Side-chain replacements in a minibinder against bleomycin resistance protein

The starting design is a three-helix minibinder of 67 residues that lies across strands and loops of the bleomycin resistance protein from Actinomycetes. All structures and binding changes here are computed predictions, not measurements.

Target sequence: MGMSKVVPALPVRDIDTAVEIYVRAFGFTTRYTDPTFARLTRDDVEIHLWAADDDSWNTRSDPAAWPVCSGAETFLAGTASCRIAVDEINDLYAEMSRAGVLHPADAGRPVSTDWGTTEFAAVDTDGNLITFHTDEKSQHEPTTAGNGAP

Starting design: PSYDERMALYREAREILVKRAERKGSERAKELIVLLDEYAELVRRYNGPDDFYKMYLIIRYVFILYR

Backbone model:
């Protein structure tokens, strides 16, 4: 396989404000930042934040004449989502709960989906959705299988 | 969006959840129905922007989960 990772681009209202939440609450490290863009990492995960231009896309007479970088800068802030695969999902859930970033739909715990993941959702201050998940087959090898079932 | 448009989104999300609860026995879908109905009642009673925003976040999440 030649592909190995993807880097989400998330639209935010204000780079400095969003970086603060991603560093403090989501535990990311800032690798680069300026008024229009931030590059953040945690473990093997990298995300990009782009200052969204909520007003200018509505008023541009010719948006096609102005080049885009990632496209996220042309979105309304808080309108994107990504999924992040994690190992210790219960520990991360506790961390995100303490940080106050859990989605309003929070169940008080990570939940099993009927397609084979355990997951929970968080939102940044702009409303971008981040779903943290683990694949139940790969993380929760059944103890009954290791417990002597041939 | 108008009040009627907001409630149409709520009804659409709710229908998805009911079908998932019935077809898959999803306990999570049942929990989400309760939560969504609670926020919808707050929207009906107060029509506040914060209540609608939280209902909208839940609606969007339902669409991501189950569409």
């Amino acid at each position: 396989m030649g592909m190995s990772k993807v880097v989400p681009a998330l639209p935010v209202r204000d780079i400095d404000t969003a970086v603060e939440i991603y560093v403090r609450a989501f535990g990311f490290t800032t690798r680069y930042t300026d008024p229009t863009f931030a590059r953040l990492t945690r473990d093997d995960v990298e995300i990009h934040l782009w200052a969204a231009d909520d007003d200018s896309w509505n008023t541009r007479s010719d948006p096609a004449a102005w080049p885009v970088c990632s496209g996220a800068e042309t979105f309304l802030a808080g309108t994107a989502s990504c999924r992040i695969a994690v190992d210790e999902i219960n520990d991360l859930y506790a961390e995100m709960s303490r940080a106050g970033v859990l989605h309003p739909a929070d169940a008080g715990r990570p939940v099993s989906t009927d397609w084979g993941t355990t997951e929970f959702a968080a939102v940044d201050t702009d409303g971008n959705l981040i779903t943290f998940h683990t694949d139940e087959k790969s993380q929760h090898e059944p103890t009954t299988a290791g417990n002597g079932a041939p | 969006p108008s009040y009627d448009e907001r409630m149409a989104l709520y009804r659409e999300a709710r229908e998805i959840l009911v079908k998932r609860a019935e077809r898959k026995g999803s306990e999570r879908a049942k929990e989400l129905i309760v939560l969504l109905d609670e926020y919808a009642e707050l929207v009906r009673r107060y029509n506040g922007p914060d209540d609608f925003y939280k209902m909208y976040l839940i609606i969007r999440y339902v669409f991501i989960l189950y569409r």

Helix 3 supplies most of the interface, with binder Tyr61 against target His103, Ala105, Ala121 and Leu129, and its far end beside target Trp115. Helix 2 meets the target loop around Ala105, while binder Arg20 in helix 1 forms a salt bridge with target Asp114. Each variant is built from and compared with the incumbent, the best design so far.

Arg28→Lys alters a helix 2 residue that hydrogen-bonds to the backbone of target Ala105 and rests against Val111. Predicted binding is reduced. The variant cannot be placed reliably, so it is only an inference that lysine lacks the reach or the broad guanidinium group this site needs.

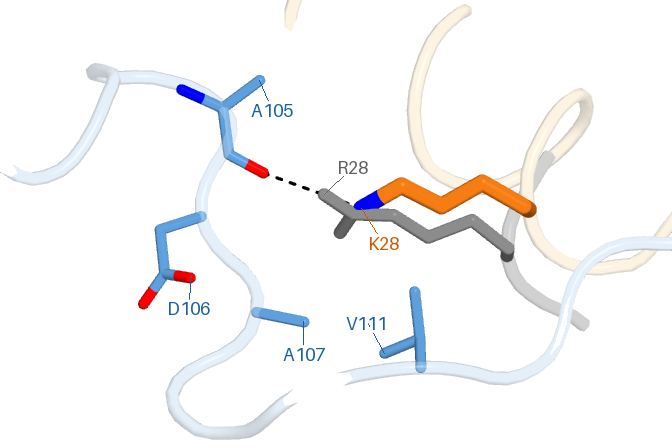
Arg28→Lys is shown near target Ala105 and Val111, with the old side chain gray, the new one orange and target residues blue. Only one of the repeated predictions is pictured each time, with dashes for its possible hydrogen bonds; a bond that most other predictions lack is treated as absent in the text.

Arg28→Phe/Arg60→Leu changes the same arginine and another in helix 3, which hydrogen-bonds to the backbone of target Gly78 and Gly127. The pair comes out behind in the prediction, with no dependable pose. Neither new side chain can donate a hydrogen bond, but their effects cannot be separated.

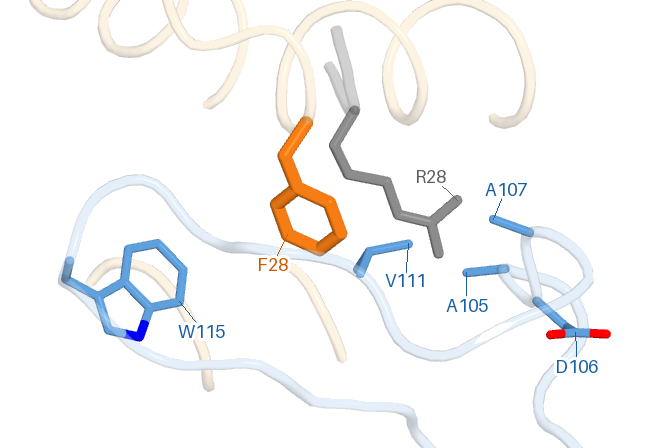
Arg28→Phe is shown with target Ala105, Val111 and Trp115.

Tyr66→Arg replaces a ring at the end of helix 3 that leans on target Trp115. The modelled interface deteriorates. Its geometry is uncertain, although the loss of contact between aromatic rings is a plausible cause.

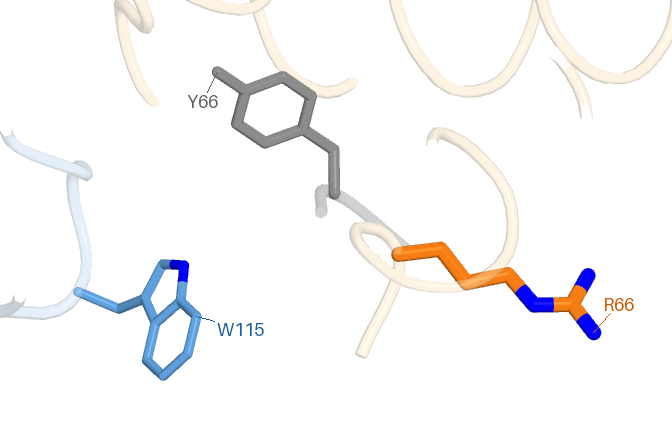
Tyr66→Arg appears beside target Trp115.

Phe52→Trp/Ile58→Thr changes two helix 3 residues, the first without lasting target contact and the second lying against target Pro104. Predicted binding is improved, and this variant becomes the incumbent. Trp52 stays off the interface, and Thr58 only grazes target His103 and Ala105. Binder Tyr39 now meets target Pro104 and hydrogen-bonds to its backbone, while binder Tyr61 loses contact with Ala105. The smaller threonine may let helix 2 approach the loop, but neither replacement is tested alone.

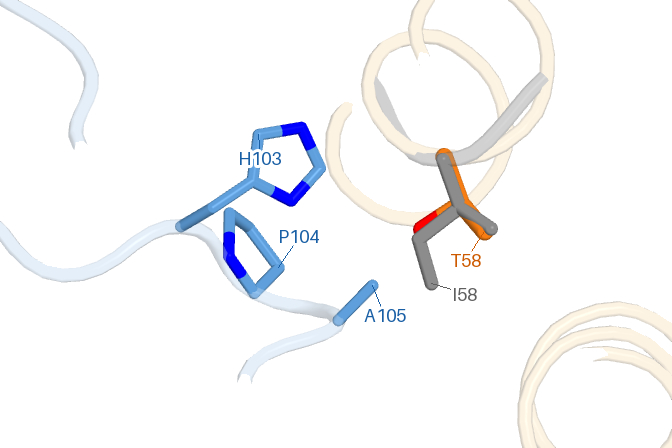
Ile58→Thr is shown in an overlay with target His103, Pro104 and Ala105.

Tyr56→Trp/Tyr61→Thr also falls in helix 3, where Tyr56 has no consistent partner and Tyr61 sits against target His103, Ala121 and Leu129. Predicted binding is weaker, and no trustworthy placement emerges. Threonine probably cannot fill the space left by the ring, although the added tryptophan may also contribute.

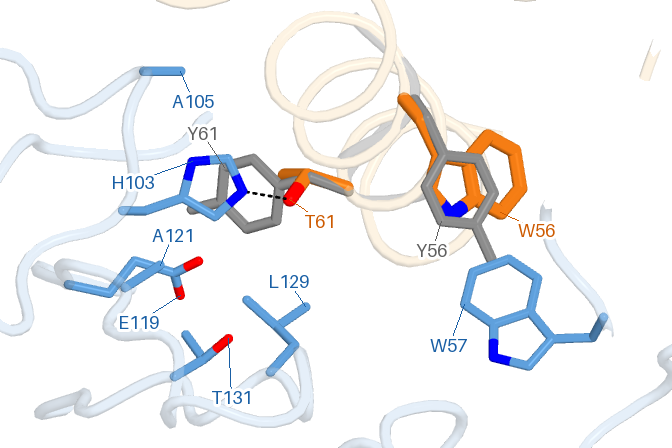
Tyr56→Trp/Tyr61→Thr is shown with target Trp57, His103, Ala121 and Leu129.

Glu31→Arg reverses the charge of a helix 2 residue that lightly brushes target Ala107. The variant falls far behind in the prediction, leaving its contacts uncertain. Glu31 pairs with target Arg109 in the starting design, so repulsion between arginines is a reasonable explanation.

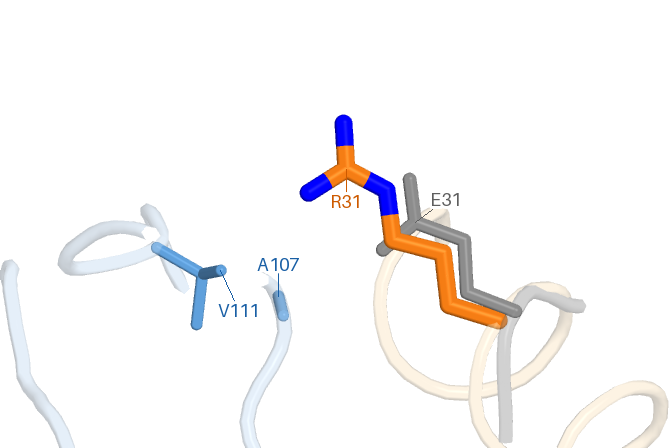
Glu31→Arg is overlaid near target Ala107 and Val111.

Arg28→Met/Ile64→Asn replaces residues that, in this incumbent, rest on target Val111 and Leu129 respectively. Predicted binding is reduced. Both contacts persist, and Asn64 in helix 3 adds a hydrogen bond to target Ser81. That bond may not repay the cost of placing a polar amide against leucine, or the missing arginine may be responsible.

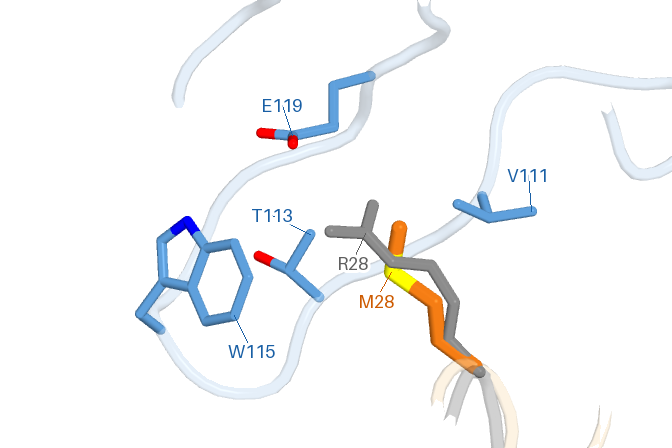
Arg28→Met appears with target Val111, Thr113, Trp115 and Glu119.

Pro1→Leu/Tyr66→Lys changes the binder's first residue, which has no stable contact, and the ring beside target Trp115. The modelled interface deteriorates sharply, and its arrangement is unresolved. Both positively charged replacements of Tyr66 thus accompany losses, suggesting that Trp115 prefers an aromatic neighbour, though Leu1 could share the blame here.

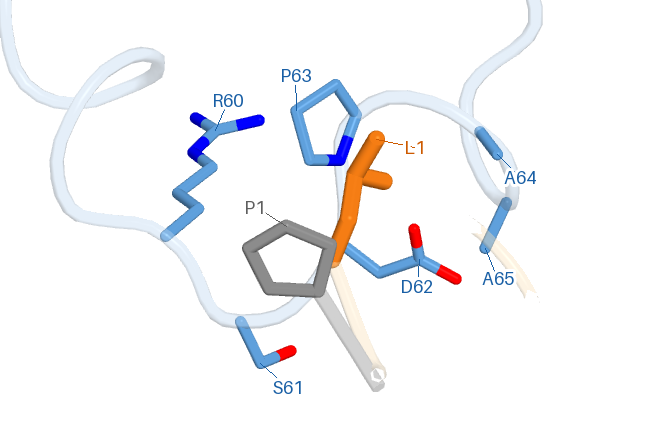
Pro1→Leu is overlaid beside the target segment from Arg60 to Ala65.

Tyr53→Phe removes a hydroxyl from a helix 3 residue at the fringe of target Thr125, Asp126 and Gly127. It comes out behind in the prediction. Phe53 still skims Asp126 and Gly127, while elsewhere binder Lys24 loses contact with target Asp114. The hydroxyl may suit this polar loop, but such faint contacts explain little.

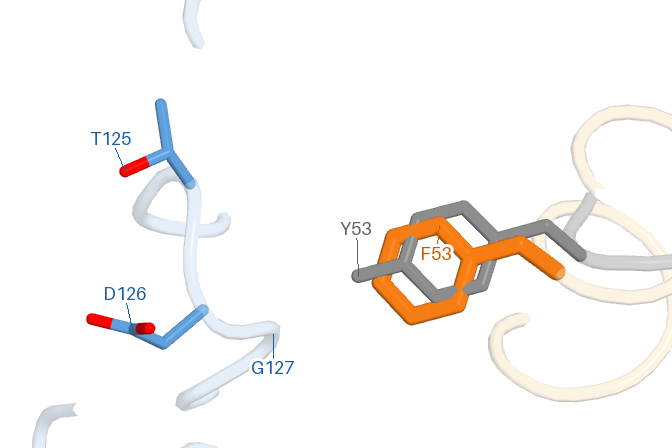
Tyr53→Phe is shown with target Thr125, Asp126 and Gly127.

Pro1→Lys/Glu5→Lys adds positive charge at the binder's amino terminus and in helix 1, where neither original residue holds a target contact. Predicted binding is weaker. The lysines find no partners either, so direct contacts do not account for the result.

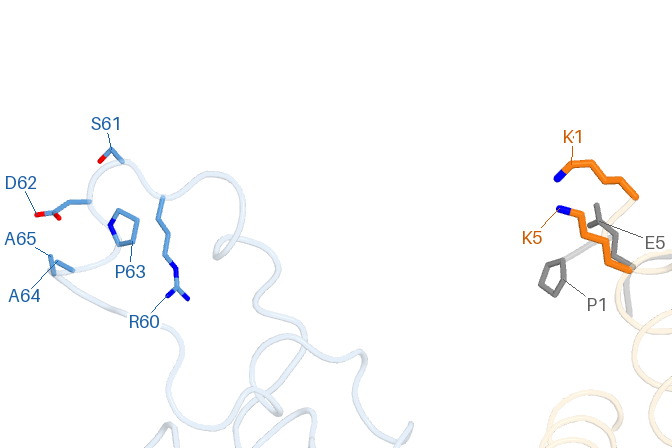
Pro1→Lys/Glu5→Lys appears near the target segment from Arg60 to Ala65.

Gly48→Asp adds a side chain in the loop before helix 3, at a position that does not engage the target. Predicted binding is greatly improved, making this variant the incumbent. Asp48 also stays clear of the target, but binder Tyr61 regains target Ala105. The effect appears indirect, perhaps arising from a less flexible loop or a change in overall charge.

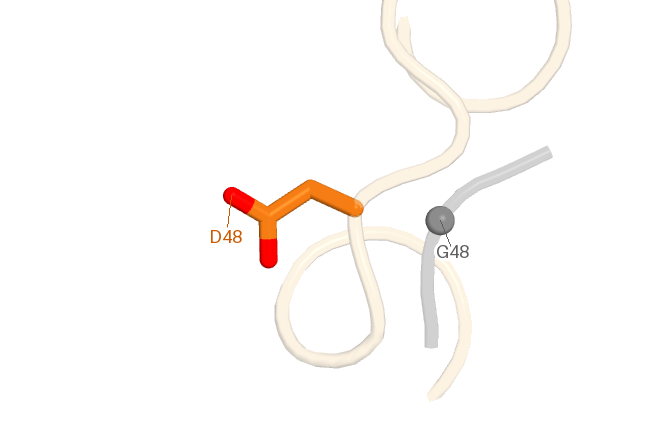
Gly48→Asp is shown with no target residue close enough to draw.

Arg60→Asn shortens the side chain that bonds to the backbone of target Gly78 and Gly127 and now also lies against Thr79. Predicted binding is essentially unchanged, and the incumbent stays. Asn60 scarcely reaches Gly127, while binder Ile64 gains contact with target Ser81. The arginine's hydrogen bonds may bring little net benefit, since water can satisfy the same groups.

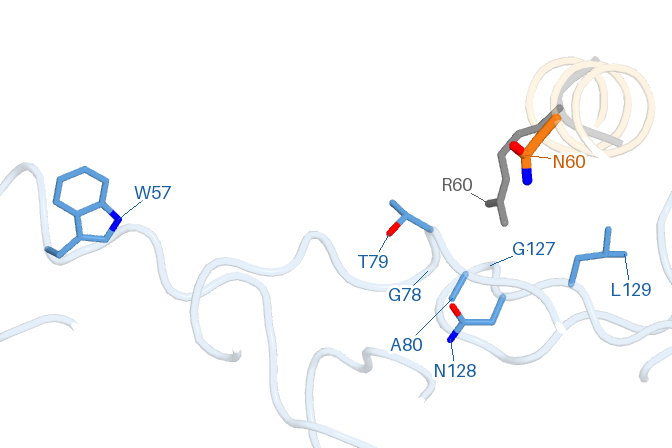
Arg60→Asn is shown with target Gly78, Thr79 and Gly127.

Glu5→His/Thr58→Met alters a helix 1 residue without a regular partner and the threonine that skirts target His103, Pro104 and Ala105. The prediction is about level, so neither replacement is kept. Met58 settles against Pro104 and Ala105 and the binder shifts, bringing its Ile64 to target Ser81 but breaking the hydrogen bond from its Tyr39 to target Pro104. These gains and losses may cancel.

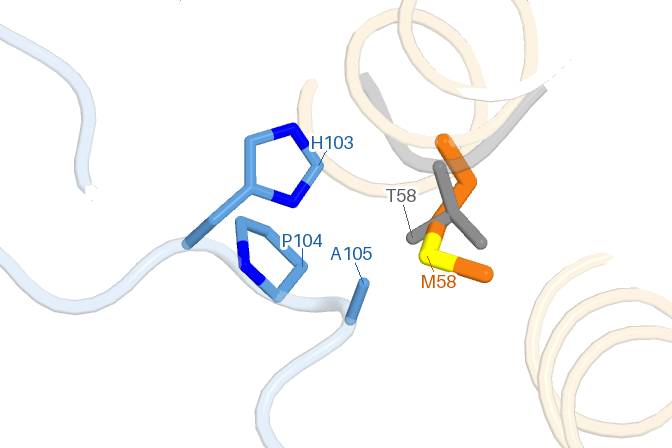
Thr58→Met appears beside target His103, Pro104 and Ala105.

Arg60→Met puts a nonpolar chain in place of the arginine that reaches target Gly78, Thr79 and Gly127. Predicted binding hardly changes, and the incumbent is retained. The binder shifts and Met60 makes no persistent contact, which again suggests that the arginine's interactions are dispensable.

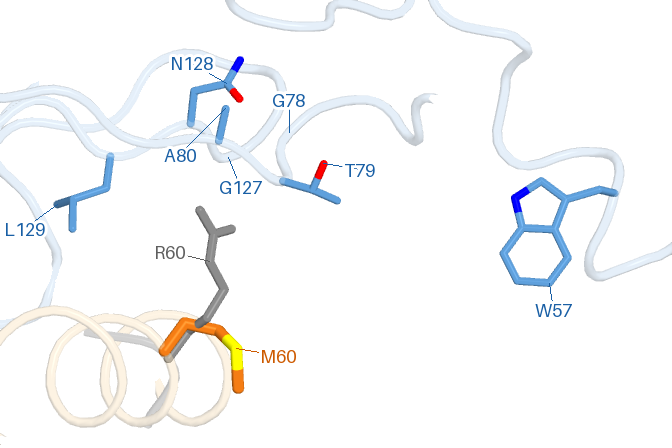
Arg60→Met is shown near target Gly78, Thr79 and Gly127.

Leu32→Arg/Arg60→Ala trims that same arginine and replaces a helix 2 leucine in marginal contact with target Ala105. Predicted binding is much weaker, with no reliable pose. Because position 60 tolerates asparagine and methionine, suspicion falls on the long, charged Arg32 near the target loop, although alanine is not tested separately.

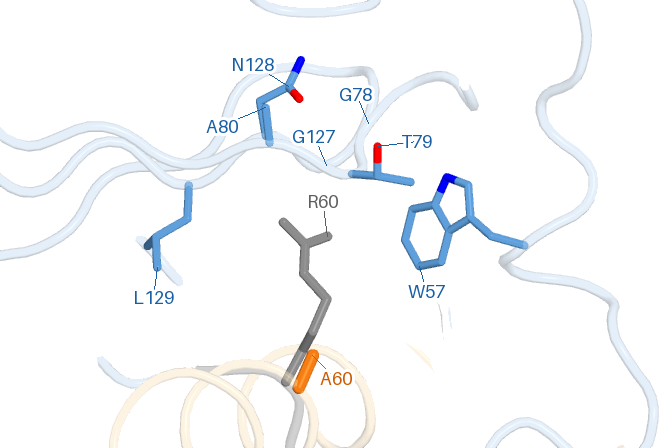
Arg60→Ala is overlaid near target Gly78, Thr79 and Gly127.

Arg28→Lys returns on the present incumbent, whose arginine bonds to the backbone of target Ala105 and contacts Val111. This time the variant comes out far behind in the prediction. Lys28 keeps Val111 but lacks the hydrogen bond, and binder Tyr61 also loses Ala105. Positive charge alone therefore seems insufficient to hold this loop.

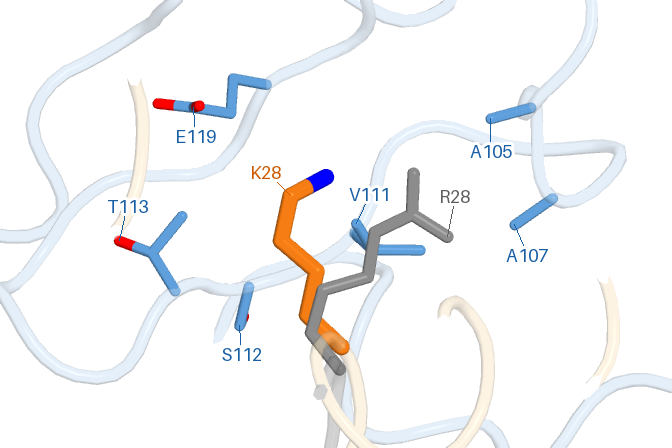
Arg28→Lys appears with target Ala105, Ala107 and Val111.

Leu9→Phe/Tyr61→Val changes a helix 1 residue without sustained contact and the ring lying among target His103, Ala105, Ala121 and Leu129. The modelled interface deteriorates severely. Phe9 finds no partner, and Val61 retains only His103 and Leu129. Binder Arg28 gains target Ala107, while binder Tyr39 no longer rests against Pro104. As with threonine, a small residue at position 61 probably leaves the site underfilled, though both tests include a second replacement.

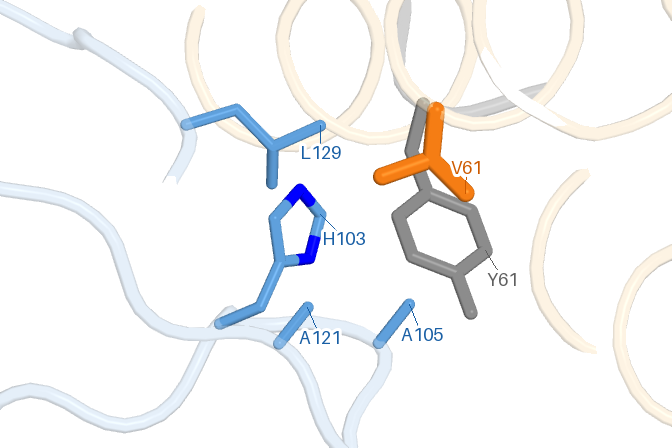
Tyr61→Val is shown among target His103, Ala105, Ala121 and Leu129.

Pro1→Met/Leu65→Lys replaces the unengaged first residue and a helix 3 leucine that only just reaches target Arg83, Trp115 and Glu119. Predicted binding is stronger, and the variant becomes the incumbent. Met1 contacts target Pro67, while Lys65 lies along target Trp115, forms a salt bridge with Glu119 and hydrogen-bonds to Thr131. Lysine's hydrocarbon stem and charged tip plausibly suit this mixed surface despite the like charge of nearby target Arg83, but Met1 may share the credit.

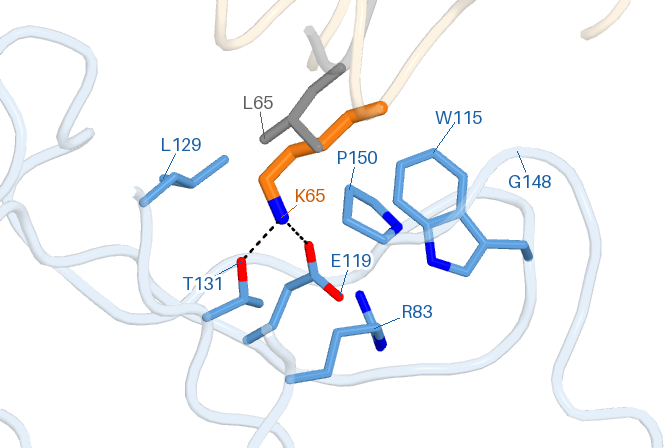
Leu65→Lys is shown with target Arg83, Trp115, Glu119 and Thr131.

The best design overall carries Pro1→Met/Gly48→Asp/Phe52→Trp/Ile58→Thr/Leu65→Lys. Its predicted binding is far stronger than that of the starting design, and its interface is modelled with confidence.

Final design: MSYDERMALYREAREILVKRAERKGSERAKELIVLLDEYAELVRRYNDPDDWYKMYLTIRYVFIKYR

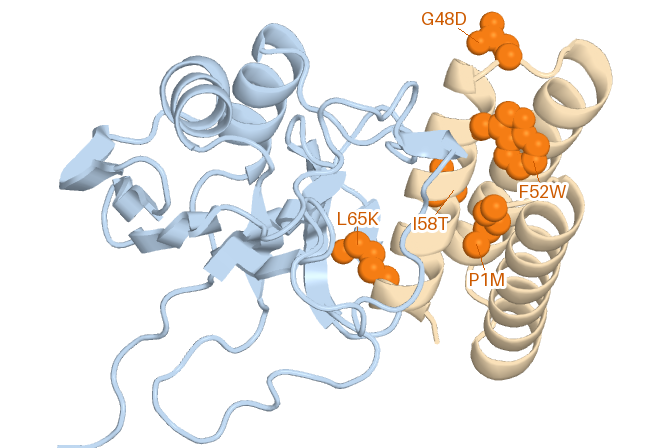
The final complex shows the target in pale blue and the binder in pale orange, with side chains that differ from the start as orange spheres.

For this target, the predictions favor a binder that holds the loop from His103 to Ala105 while covering the neighbouring strands and Trp115. On binder helix 2, that means arginine at 28 and tyrosine at 39 to bond to the loop backbone, and an acidic residue at 31 facing target Arg109. On helix 3, they favor aromatic rings at 61 and 66 and tyrosine at 53. Paired replacements also point to a nonpolar residue at 64 against target Leu129, and to lysine at 65 reaching target Glu119. Away from the interface, aspartate is strongly preferred to glycine at binder position 48, whereas position 60 accepts asparagine or methionine despite the lost hydrogen bonds. The predictions disfavor lysine at 28 and positive charge at 31 or 66, and, less certainly, arginine at 32 and small side chains at 61.